Interviewer: The target is the antitoxin component HigB domain-containing protein of a bacterial toxin-antitoxin system.

Target sequence: MHIIARKTLIEFAEKYPDAKAPLKRWWTVCRKNNFGSFAELKRTFGSADIVLNCLIFNIGEGKYRLVARVNFTAYRLWIKYILPHKAYEKLNLREDEKCQ

Starting binder, the first parent: MSIKELKKEVMRTFMELLDAFENLLERLDKLKNPKAKATIDFLEDMTGEGKITDEAIKKAEKGVEKFPEAKKEFEEVKKKFEEWKKALEKLAAQ

The predicted pose of the binder on its target:
């Protein structure tokens, strides 16, 4: 998968240092694999969820959520949010234009 | 503005720039034109693990200008790139 953009991961990891290793593992796995569907992705990321065009990943034993818009045809992930779990709970991704 | 507020503006403008690139790439994908592959690959590299620089934007423009259907999306990319550069300059001046 092409991941846009790595800079977003670096900025988040500087603010939340305990996310650094989990985000690196997530990035490494996504970069090494081309997932053509949510079903394929979920075999690797068992706790992942999907809302419209957004994938939701659990990061750091559930402490953080990474939200990425996916294009399965083009094998692209566009990082939209990286948030602590409590901040993620305030989002409504079904109504979020970034996931349309 | 504080350094904290300037860093937030840099990240906000960067995320808006990435959204503009996403719209451009989606427009190019919808053309289903094999001649766009080299331009698509370059845009993916510069927004993925590459760097978004003045030189990269110039190279992207040469590729995208071949596809008039994507002109509006590329003009938005250039606008957001200038906004992000201005935010970086403000932070660097601190």
């Amino acid at each position: 998968m092409h991941i846009i953009a790595r800079k977003t991961l670096i900025e988040f990891a500087e603010k939340y240092p305990d996310a650094k290793a989990p985000l690196k593992r997530w990035w490494t796995v996504c970069r090494k694999n081309n997932f053509g569907s949510f079903a394929e992705l979920k075999r690797t990321f068992g706790s992942a969820d999907i809302v419209l065009n957004c994938l939701i990943f659990n990061i750091g034993e559930g402490k953080y959520r990474l939200v990425a818009r996916v294009n399965f045809t083009a094998y692209r992930l566009w990082i939209k949010y990286i948030l602590p779990h409590k901040a993620y709970e305030k989002l409504n991704l079904r109504e979020d234009e970034k996931c349309q | 503005m504080s350094i904290k507020e300037l860093k937030k503006e840099v990240m906000r403008t960067f995320m808006e720039l990435l959204d503009a690139f996403e719209n451009l790439l989606e427009r190019l994908d919808k053309l289903k034109n094999p001649k766009a592959k080299a331009t698509i690959d370059f845009l993916e590299d510069m927004t993925g693990e590459g760097k978004i620089t003045d030189e990269a934007i110039k190279k992207a423009e040469k590729g995208v200008e071949k596809f008039p259907e994507a002109k509006k999306e590329f003009e938005e990319v250039k606008k957001k790139f200038e906004e992000w550069k201005k935010a970086l300059e403000k932070l660097a001046a601190q």

Structures and effects alike are computed, not measured: each effect comes from comparing how a structure prediction model rates the interfaces of two designs. The first mutation is in the binder's helix 1, glutamate 22 to phenylalanine. How does it fare?

Designer: Predicted binding is weaker, so the parent stays. In the parent, the binder's Glu22 forms salt bridges with the target's Arg69 and Lys80 and rests against its Trp78. With Phe22, the model no longer settles on a reliable placement. An aromatic ring could suit the tryptophan, but it can't answer two positive charges, which is probably the cost.

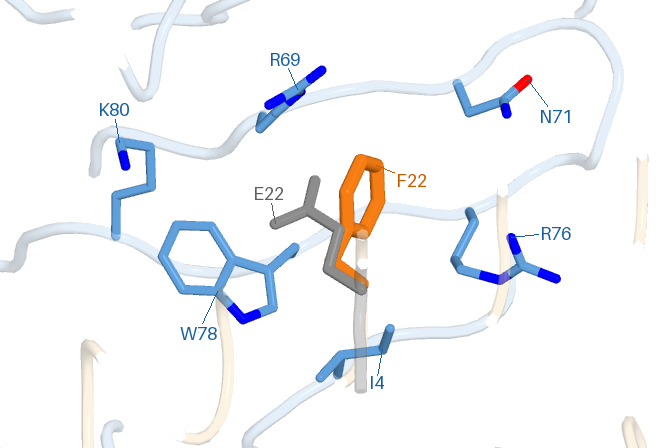
Glutamate 22 to phenylalanine, with the old side chain in gray, the new one in orange and the target's residues, including Arg69, Trp78 and Lys80, in blue. Throughout, dashed lines are the polar contacts of just the one model drawn; the text goes by what most predictions agree on, which may be fewer bonds.

Interviewer: Next, helix 2 of the binder: glutamate 44 to arginine.

Designer: The mutation is predicted to destabilize the complex severely, and the parent is unchanged. The binder's Glu44 lies against the target's His2 and Arg76 and pairs with Arg76 in a salt bridge. The variant gives no dependable pose, so its own contacts can't be read. The likely reason is charge: an arginine here would meet the target's arginine with like against like.

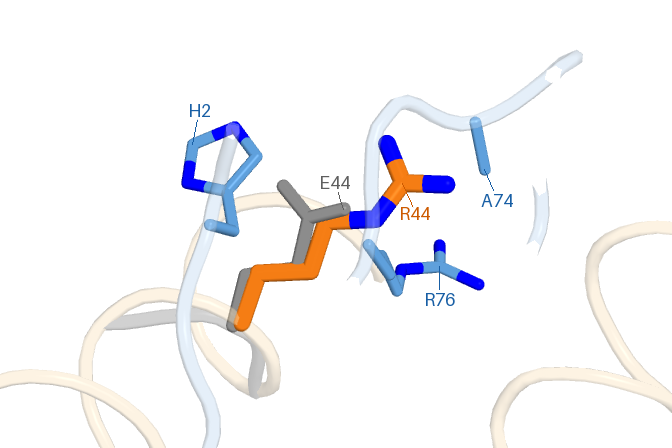
Glutamate 44 to arginine, laid onto the parent's pose, near the target's His2, Ala74 and Arg76.

Interviewer: Back in helix 1, leucine 25 to alanine.

Designer: By the model, this variant is far less likely to bind, and the parent stands. Leu25 of the binder covers the target's Trp78 and the side chain of its Arg76. Alanine is still nonpolar but much smaller, and the predicted docking becomes uncertain. I infer that the lost bulk leaves the tryptophan poorly covered.

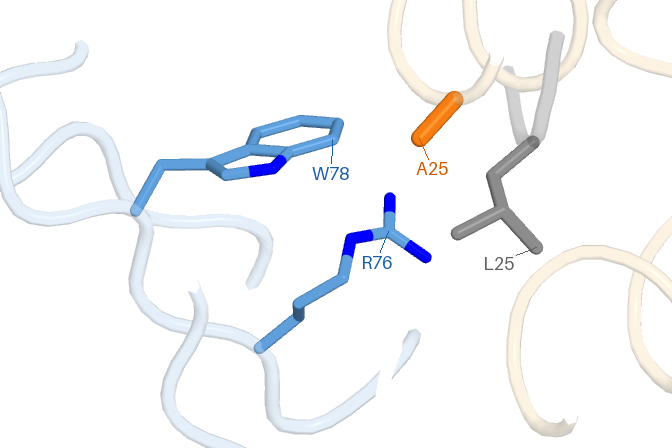
Leucine 25 to alanine, beside the target's Arg76 and Trp78.

Interviewer: Then glutamate 49 to glycine, in helix 2 of the binder.

Designer: The modelled interface deteriorates sharply, so the parent is kept. Glu49 in the binder makes a salt bridge with the target's Arg31 and also touches its Trp27. Glycine has no side chain to do either, and the model finds no trustworthy arrangement for the variant. Losing both the charge and the bulk is the plausible explanation, though this mutation can't separate the two.

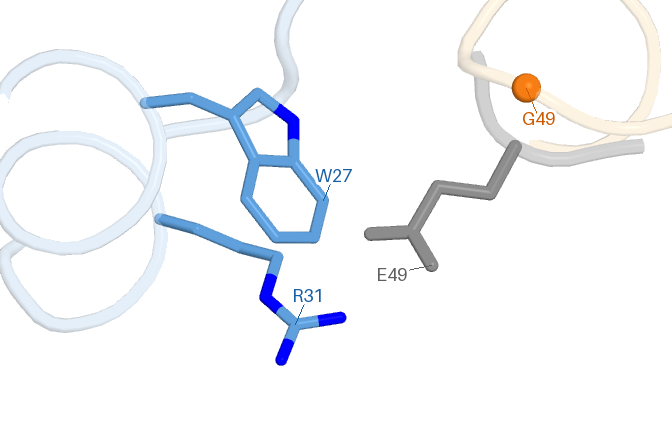
Glutamate 49 to glycine, laid onto the parent's pose, near the target's Trp27 and Arg31.

Interviewer: Position 25 again, this time leucine 25 to glutamine.

Designer: This one is predicted to be strongly deleterious, and the parent remains. Glutamine is about as long as leucine, so size alone is not the issue. The binder's Leu25 sits against the target's Trp78 and Arg76, and once the side chain is polar the binding pose can't be trusted. The inference is that this spot wants a greasy side chain as well as a large one.

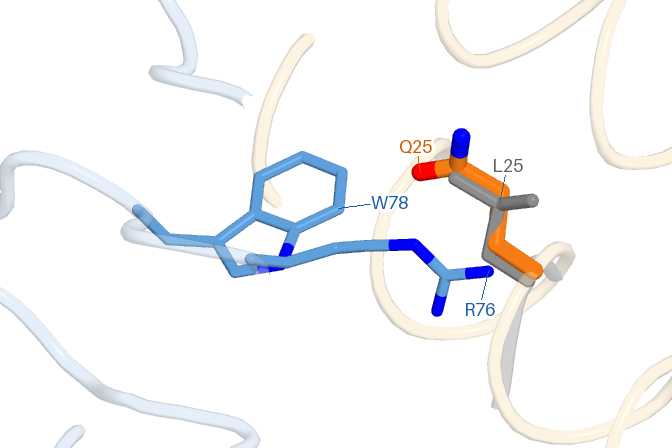
Leucine 25 to glutamine, laid onto the parent's pose, with the target's Arg76 and Trp78.

Interviewer: And leucine 25 to glycine?

Designer: Predicted binding is much weaker, and the parent carries on. Glycine removes the whole side chain that the binder lays against the target's Arg76 and Trp78, and the model can't place the variant with confidence. That fits the alanine result: too little nonpolar surface. Glycine also tends to loosen a helix, which may add to the harm.

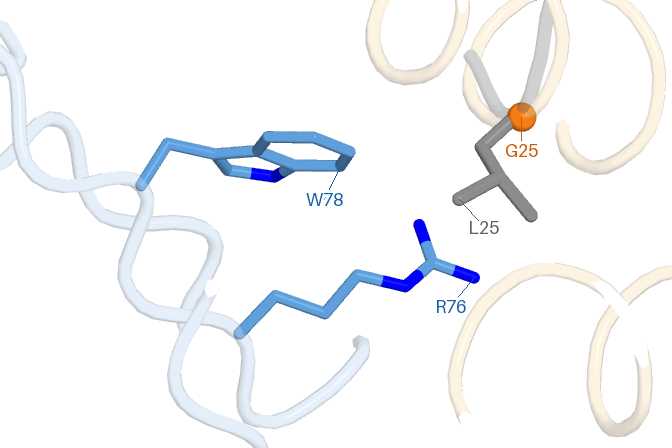
Leucine 25 to glycine, laid onto the parent's pose, with the target's Arg76 and Trp78.

Interviewer: Glutamate 49 to glutamine, then. The shape is nearly the same, but the charge is gone.

Designer: The complex is predicted to be greatly destabilized, so there is no change of parent. Because glutamine nearly matches glutamate in size, this variant helps where glycine could not. It suggests that the negative charge matters in its own right, which fits the binder's salt bridge with the target's Arg31. The variant's own pose is too uncertain to show what replaces it.

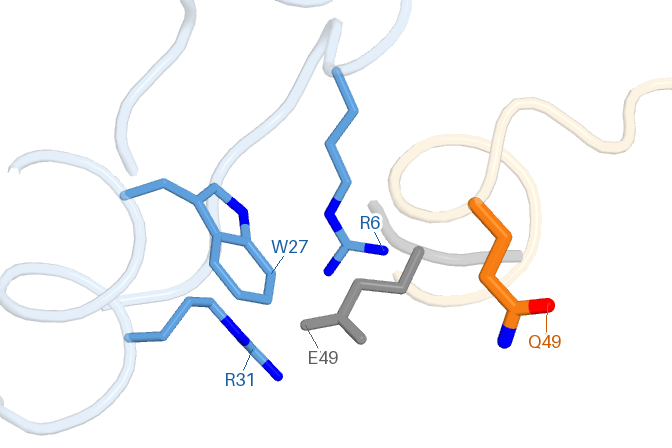
Glutamate 49 to glutamine, near the target's Arg6, Trp27 and Arg31.

Interviewer: Now glutamate 22 to aspartate, which keeps the charge and shortens the side chain.

Designer: The model rates this variant far less likely to bind, and the parent holds. The binder's Glu22 reaches the target's Arg69 and Lys80 while lying along Trp78. Aspartate has the right charge but is shorter, and no reliable pose emerges. Together with the phenylalanine variant, this suggests that position 22 needs both the charge and the length.

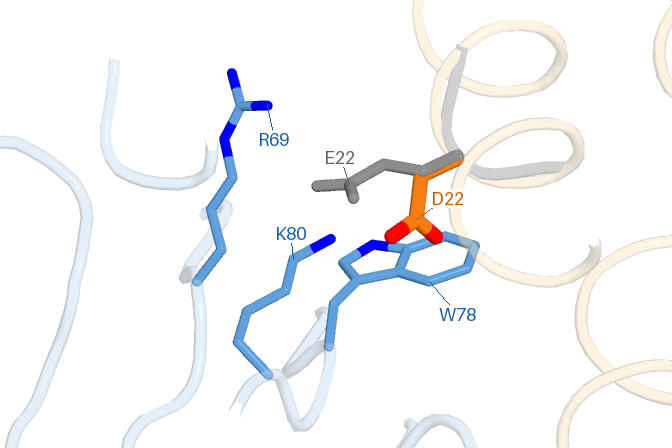
Glutamate 22 to aspartate, laid onto the parent's pose, with the target's Arg69, Trp78 and Lys80.

Interviewer: Glycine 48 to phenylalanine, in the binder's helix 2?

Designer: The modelled interface worsens drastically, and the parent is retained. Gly48 of the binder makes only slight contact with the target's Ile3, Ala5 and Arg6, yet it runs close to them. Phenylalanine puts a large ring there, and the predicted placement falls apart. Crowding is the simplest inference.

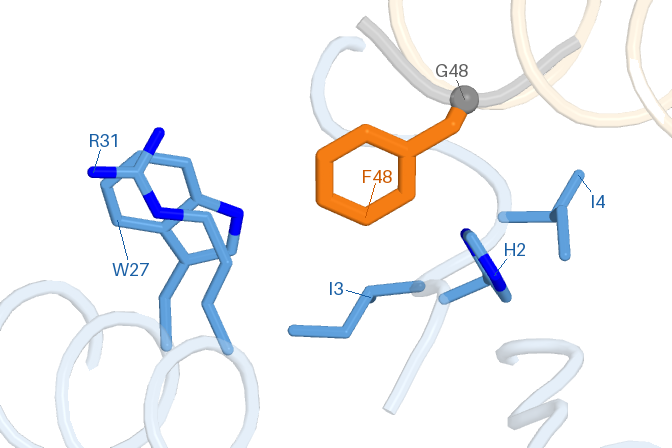
Glycine 48 to phenylalanine, laid onto the parent's pose, near the target's His2, Ile3, Ile4, Trp27 and Arg31.

Interviewer: In helix 1 of the binder, methionine 15 to asparagine.

Designer: This mutation is predicted to be neutral, so the parent stays as it is. Met15 only grazes the target's Thr8, Ile79 and Lys80, and Asn15 has no lasting contact at all. Elsewhere, the binder's Gly48 gains a backbone-to-backbone hydrogen bond with the target's Arg6. Three packing contacts disappear: the binder's Leu18 with Ala5, Glu44 with Arg76 and Glu49 with Trp27. A weak contact seems to be cheap to lose here.

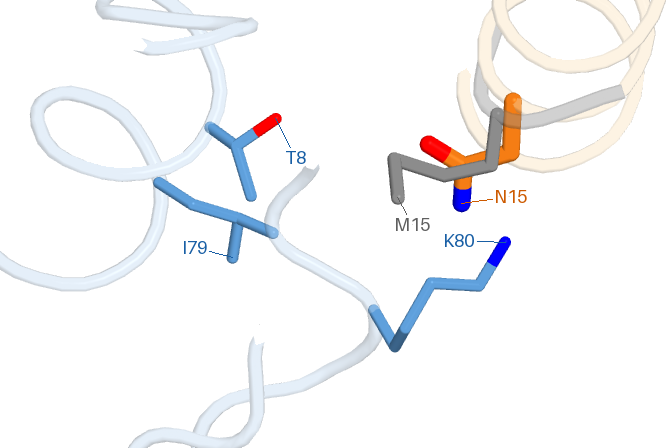
Methionine 15 to asparagine, with the target's Thr8, Ile79 and Lys80.

Interviewer: Lysine 30 to glutamate, near the end of helix 1?

Designer: Predicted binding is much stronger, and this variant becomes the new parent, carrying Glu30. The contacts don't explain it directly, since residue 30 has no steady contact with the target before or after. Elsewhere, the binder's Met15 now packs on the target's Thr8, Asp19 forms a salt bridge with Lys98, and Glu44 hydrogen-bonds to His2. The same three packing contacts vanish as in the asparagine variant. One cautious inference is that trading a positive charge for a negative one suits a target surface rich in arginine and lysine, even at a distance.

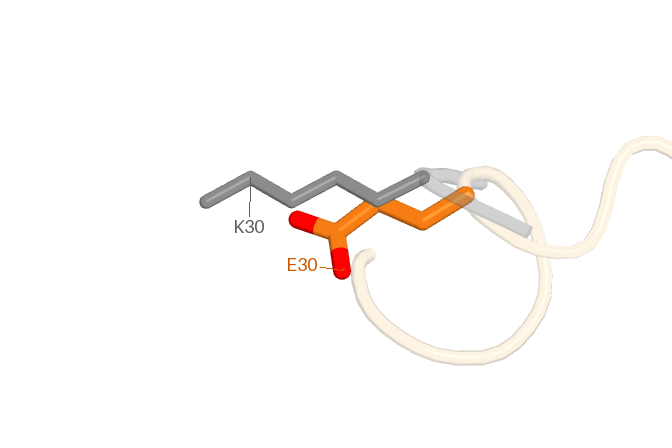
Lysine 30 to glutamate, with no target residue close enough to be drawn.

Interviewer: On that new parent, methionine 15 to serine.

Designer: It is predicted to be highly deleterious, so the Glu30 parent stays. Met15 of the binder now packs on the target's Thr8 and Lys80, a firmer contact than in the starting design. Serine is small and polar, and the variant has no pose worth trusting. Lost nonpolar bulk is a reasonable inference, and the firmer contact may be why asparagine cost nothing earlier.

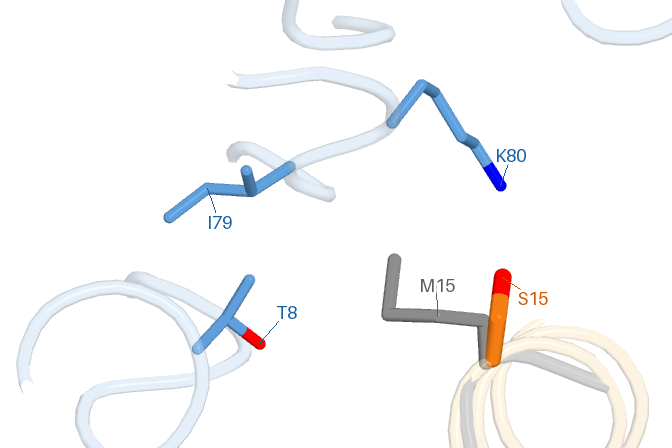
Methionine 15 to serine, laid onto the parent's pose, with the target's Thr8, Ile79 and Lys80.

Interviewer: What about methionine 15 to glutamate? There is a lysine nearby.

Designer: The complex is predicted to be strongly destabilized, and the parent doesn't change. A negative charge near the target's Lys80 might look attractive, but the model can't settle on how this variant docks. The binder's methionine packs against Thr8 and Lys80, and a charged side chain is probably a poor substitute for that nonpolar contact.

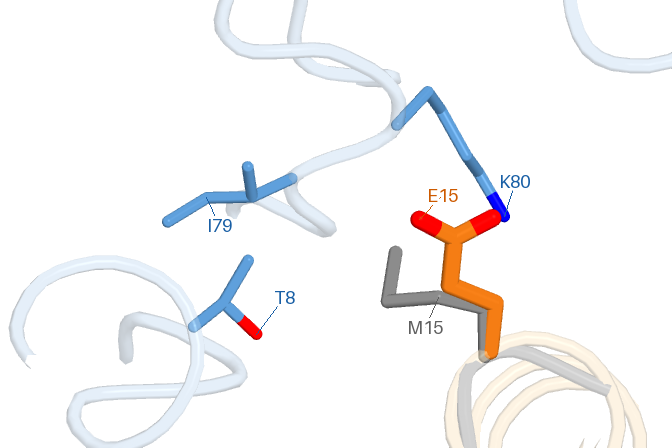
Methionine 15 to glutamate, laid onto the parent's pose, with the target's Thr8, Ile79 and Lys80.

Interviewer: Aspartate 29 to glutamate, also in helix 1 of the binder.

Designer: The model makes this variant less likely to bind, and the parent is kept. The salt bridge with the target's Arg76 survives the change. Meanwhile the binder's Glu44 starts packing on Arg76 and loses its hydrogen bond to His2. Charge is conserved, so the extra length is the likely culprit, perhaps by disturbing that neighbouring contact.

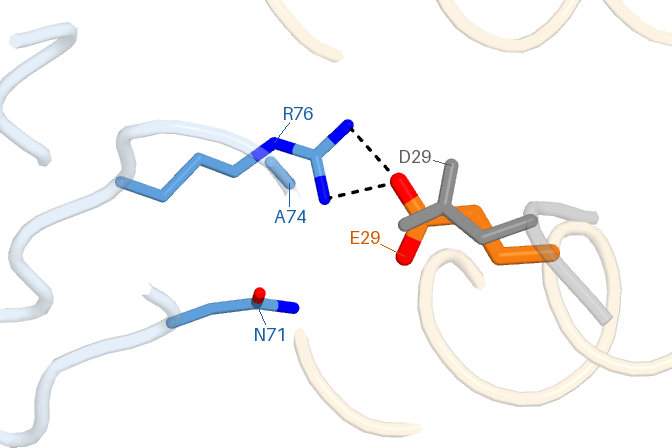
Aspartate 29 to glutamate, with the target's Asn71, Ala74 and Arg76.

Interviewer: Methionine 11 to glutamate, early in helix 1.

Designer: The modelled interface improves, and this variant becomes the parent, now with Glu11 and Glu30. Before, the binder's Met11 packed on the target's Thr8 and on the target's own Glu11. The binder's new Glu11 instead forms a salt bridge with the target's Lys15. The binder's Met15 loses its packing on Thr8, evidently a tolerable price. A charge pair in place of a greasy contact beside a charged residue is the probable gain.

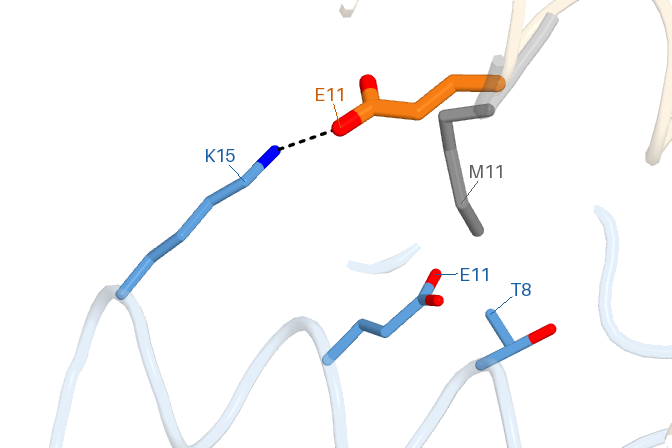
Methionine 11 to glutamate, with the target's Thr8, Glu11 and Lys15.

Interviewer: From that parent, aspartate 29 to threonine.

Designer: Predicted binding is far weaker, so the parent remains. Here the pose can be read: the binder's Thr29 still makes a hydrogen bond to the target's Arg76, but the salt bridge is gone. It seems that polarity alone doesn't replace a negative charge facing that arginine.

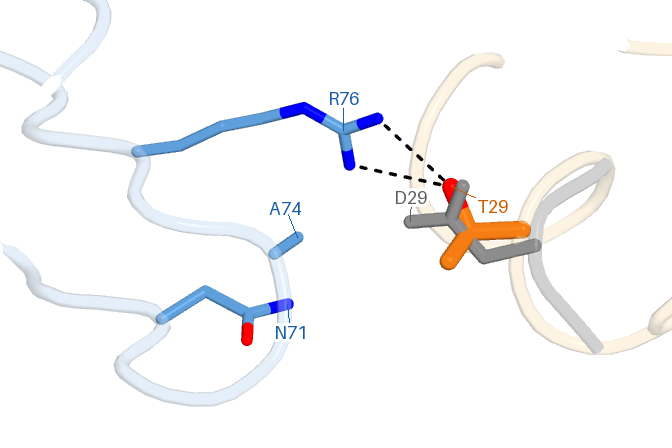
Aspartate 29 to threonine, with the target's Asn71, Ala74 and Arg76.

Interviewer: Isoleucine 40 to aspartate, in the binder's helix 2?

Designer: This is predicted to be severely deleterious, and the parent holds its place. Ile40 has only a glancing contact with the target's Arg76, so the contacts don't explain so large a loss. The variant has no dependable pose either. Possibly the charge upsets the binder's own packing, but that is a guess.

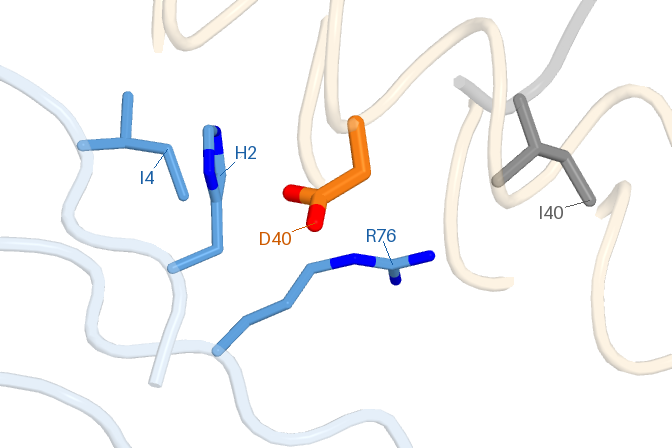
Isoleucine 40 to aspartate, laid onto the parent's pose, near the target's His2, Ile4 and Arg76.

Interviewer: Glycine 48 to phenylalanine comes up again, now on the current parent.

Designer: The model again puts it far behind, and the parent is unchanged. In this parent, the binder's Gly48 shares a backbone-to-backbone hydrogen bond with the target's Arg6. With phenylalanine, the predicted docking is once more unreliable. A bulky ring where two backbones meet probably has no room, in this parent as in the first.

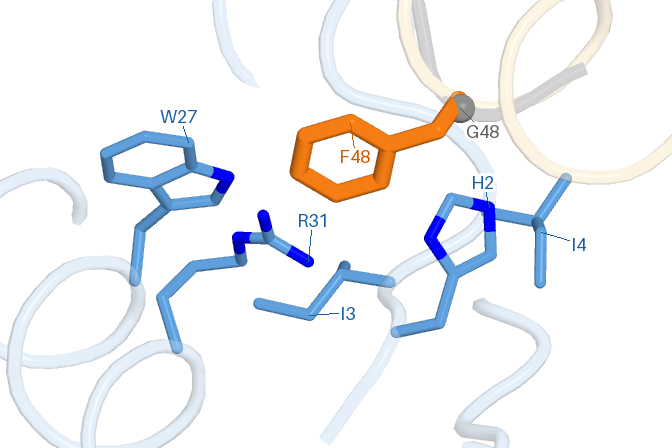
Glycine 48 to phenylalanine, laid onto the parent's pose, near the target's His2, Ile3, Ile4, Trp27 and Arg31.

Interviewer: Which design is the overall best, then?

Designer: The parent that carries lysine 30 to glutamate and methionine 11 to glutamate. Its predicted binding is much stronger than the starting design's, and its modelled pose is confident.

Final binder: MSIKELKKEVERTFMELLDAFENLLERLDELKNPKAKATIDFLEDMTGEGKITDEAIKKAEKGVEKFPEAKKEFEEVKKKFEEWKKALEKLAAQ

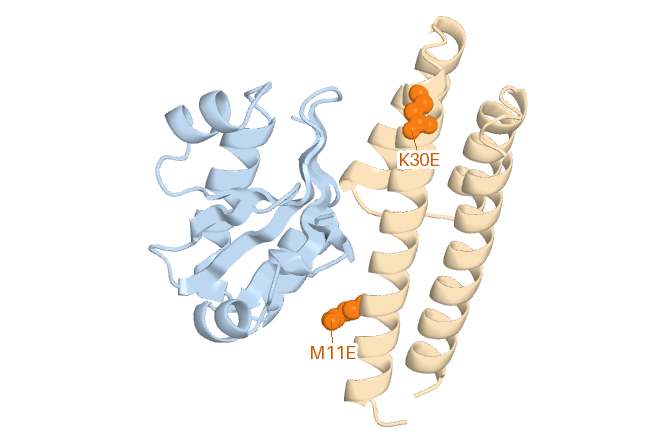
The whole final complex, with the target in pale blue, the binder in pale orange and the side chains that differ from the start as orange spheres.

Interviewer: So what does this target want from a binder?

Designer: Above all, the predictions favor negative charge facing its arginines and lysines. In the final model, the binder's Glu11 pairs with the target's Lys15, Asp19 with Lys80 and Lys98, Glu22 with Arg69 and Lys80, Asp29 and Glu44 with Arg76, and Glu49 with Arg6. That last partner was Arg31 in the starting design, so the charge at 49 looks more constant than its contact.

Length matters too. Position 22 favors glutamate over the shorter aspartate, while position 29 favors aspartate over the longer glutamate. Arginine at 44 and uncharged residues at 49 are best avoided.

Between the charges, the target's Trp78 wants a large nonpolar neighbour. Leucine at 25 outdoes alanine, glycine and glutamine. The binder's Phe21 also packs there, as Phe14 does on Lys7, and Leu18 and Thr47 on Ile4, but no variant tests those four.

Position 15 is less settled: asparagine is neutral in the first parent, whereas serine and glutamate are very costly in the second, so methionine is the safer choice. Keep glycine at 48, where phenylalanine fails in both parents, and avoid aspartate at 40. Finally, glutamate at 30 helps greatly without touching the target, so charge beyond the contact surface deserves attention, even though its mechanism remains an inference.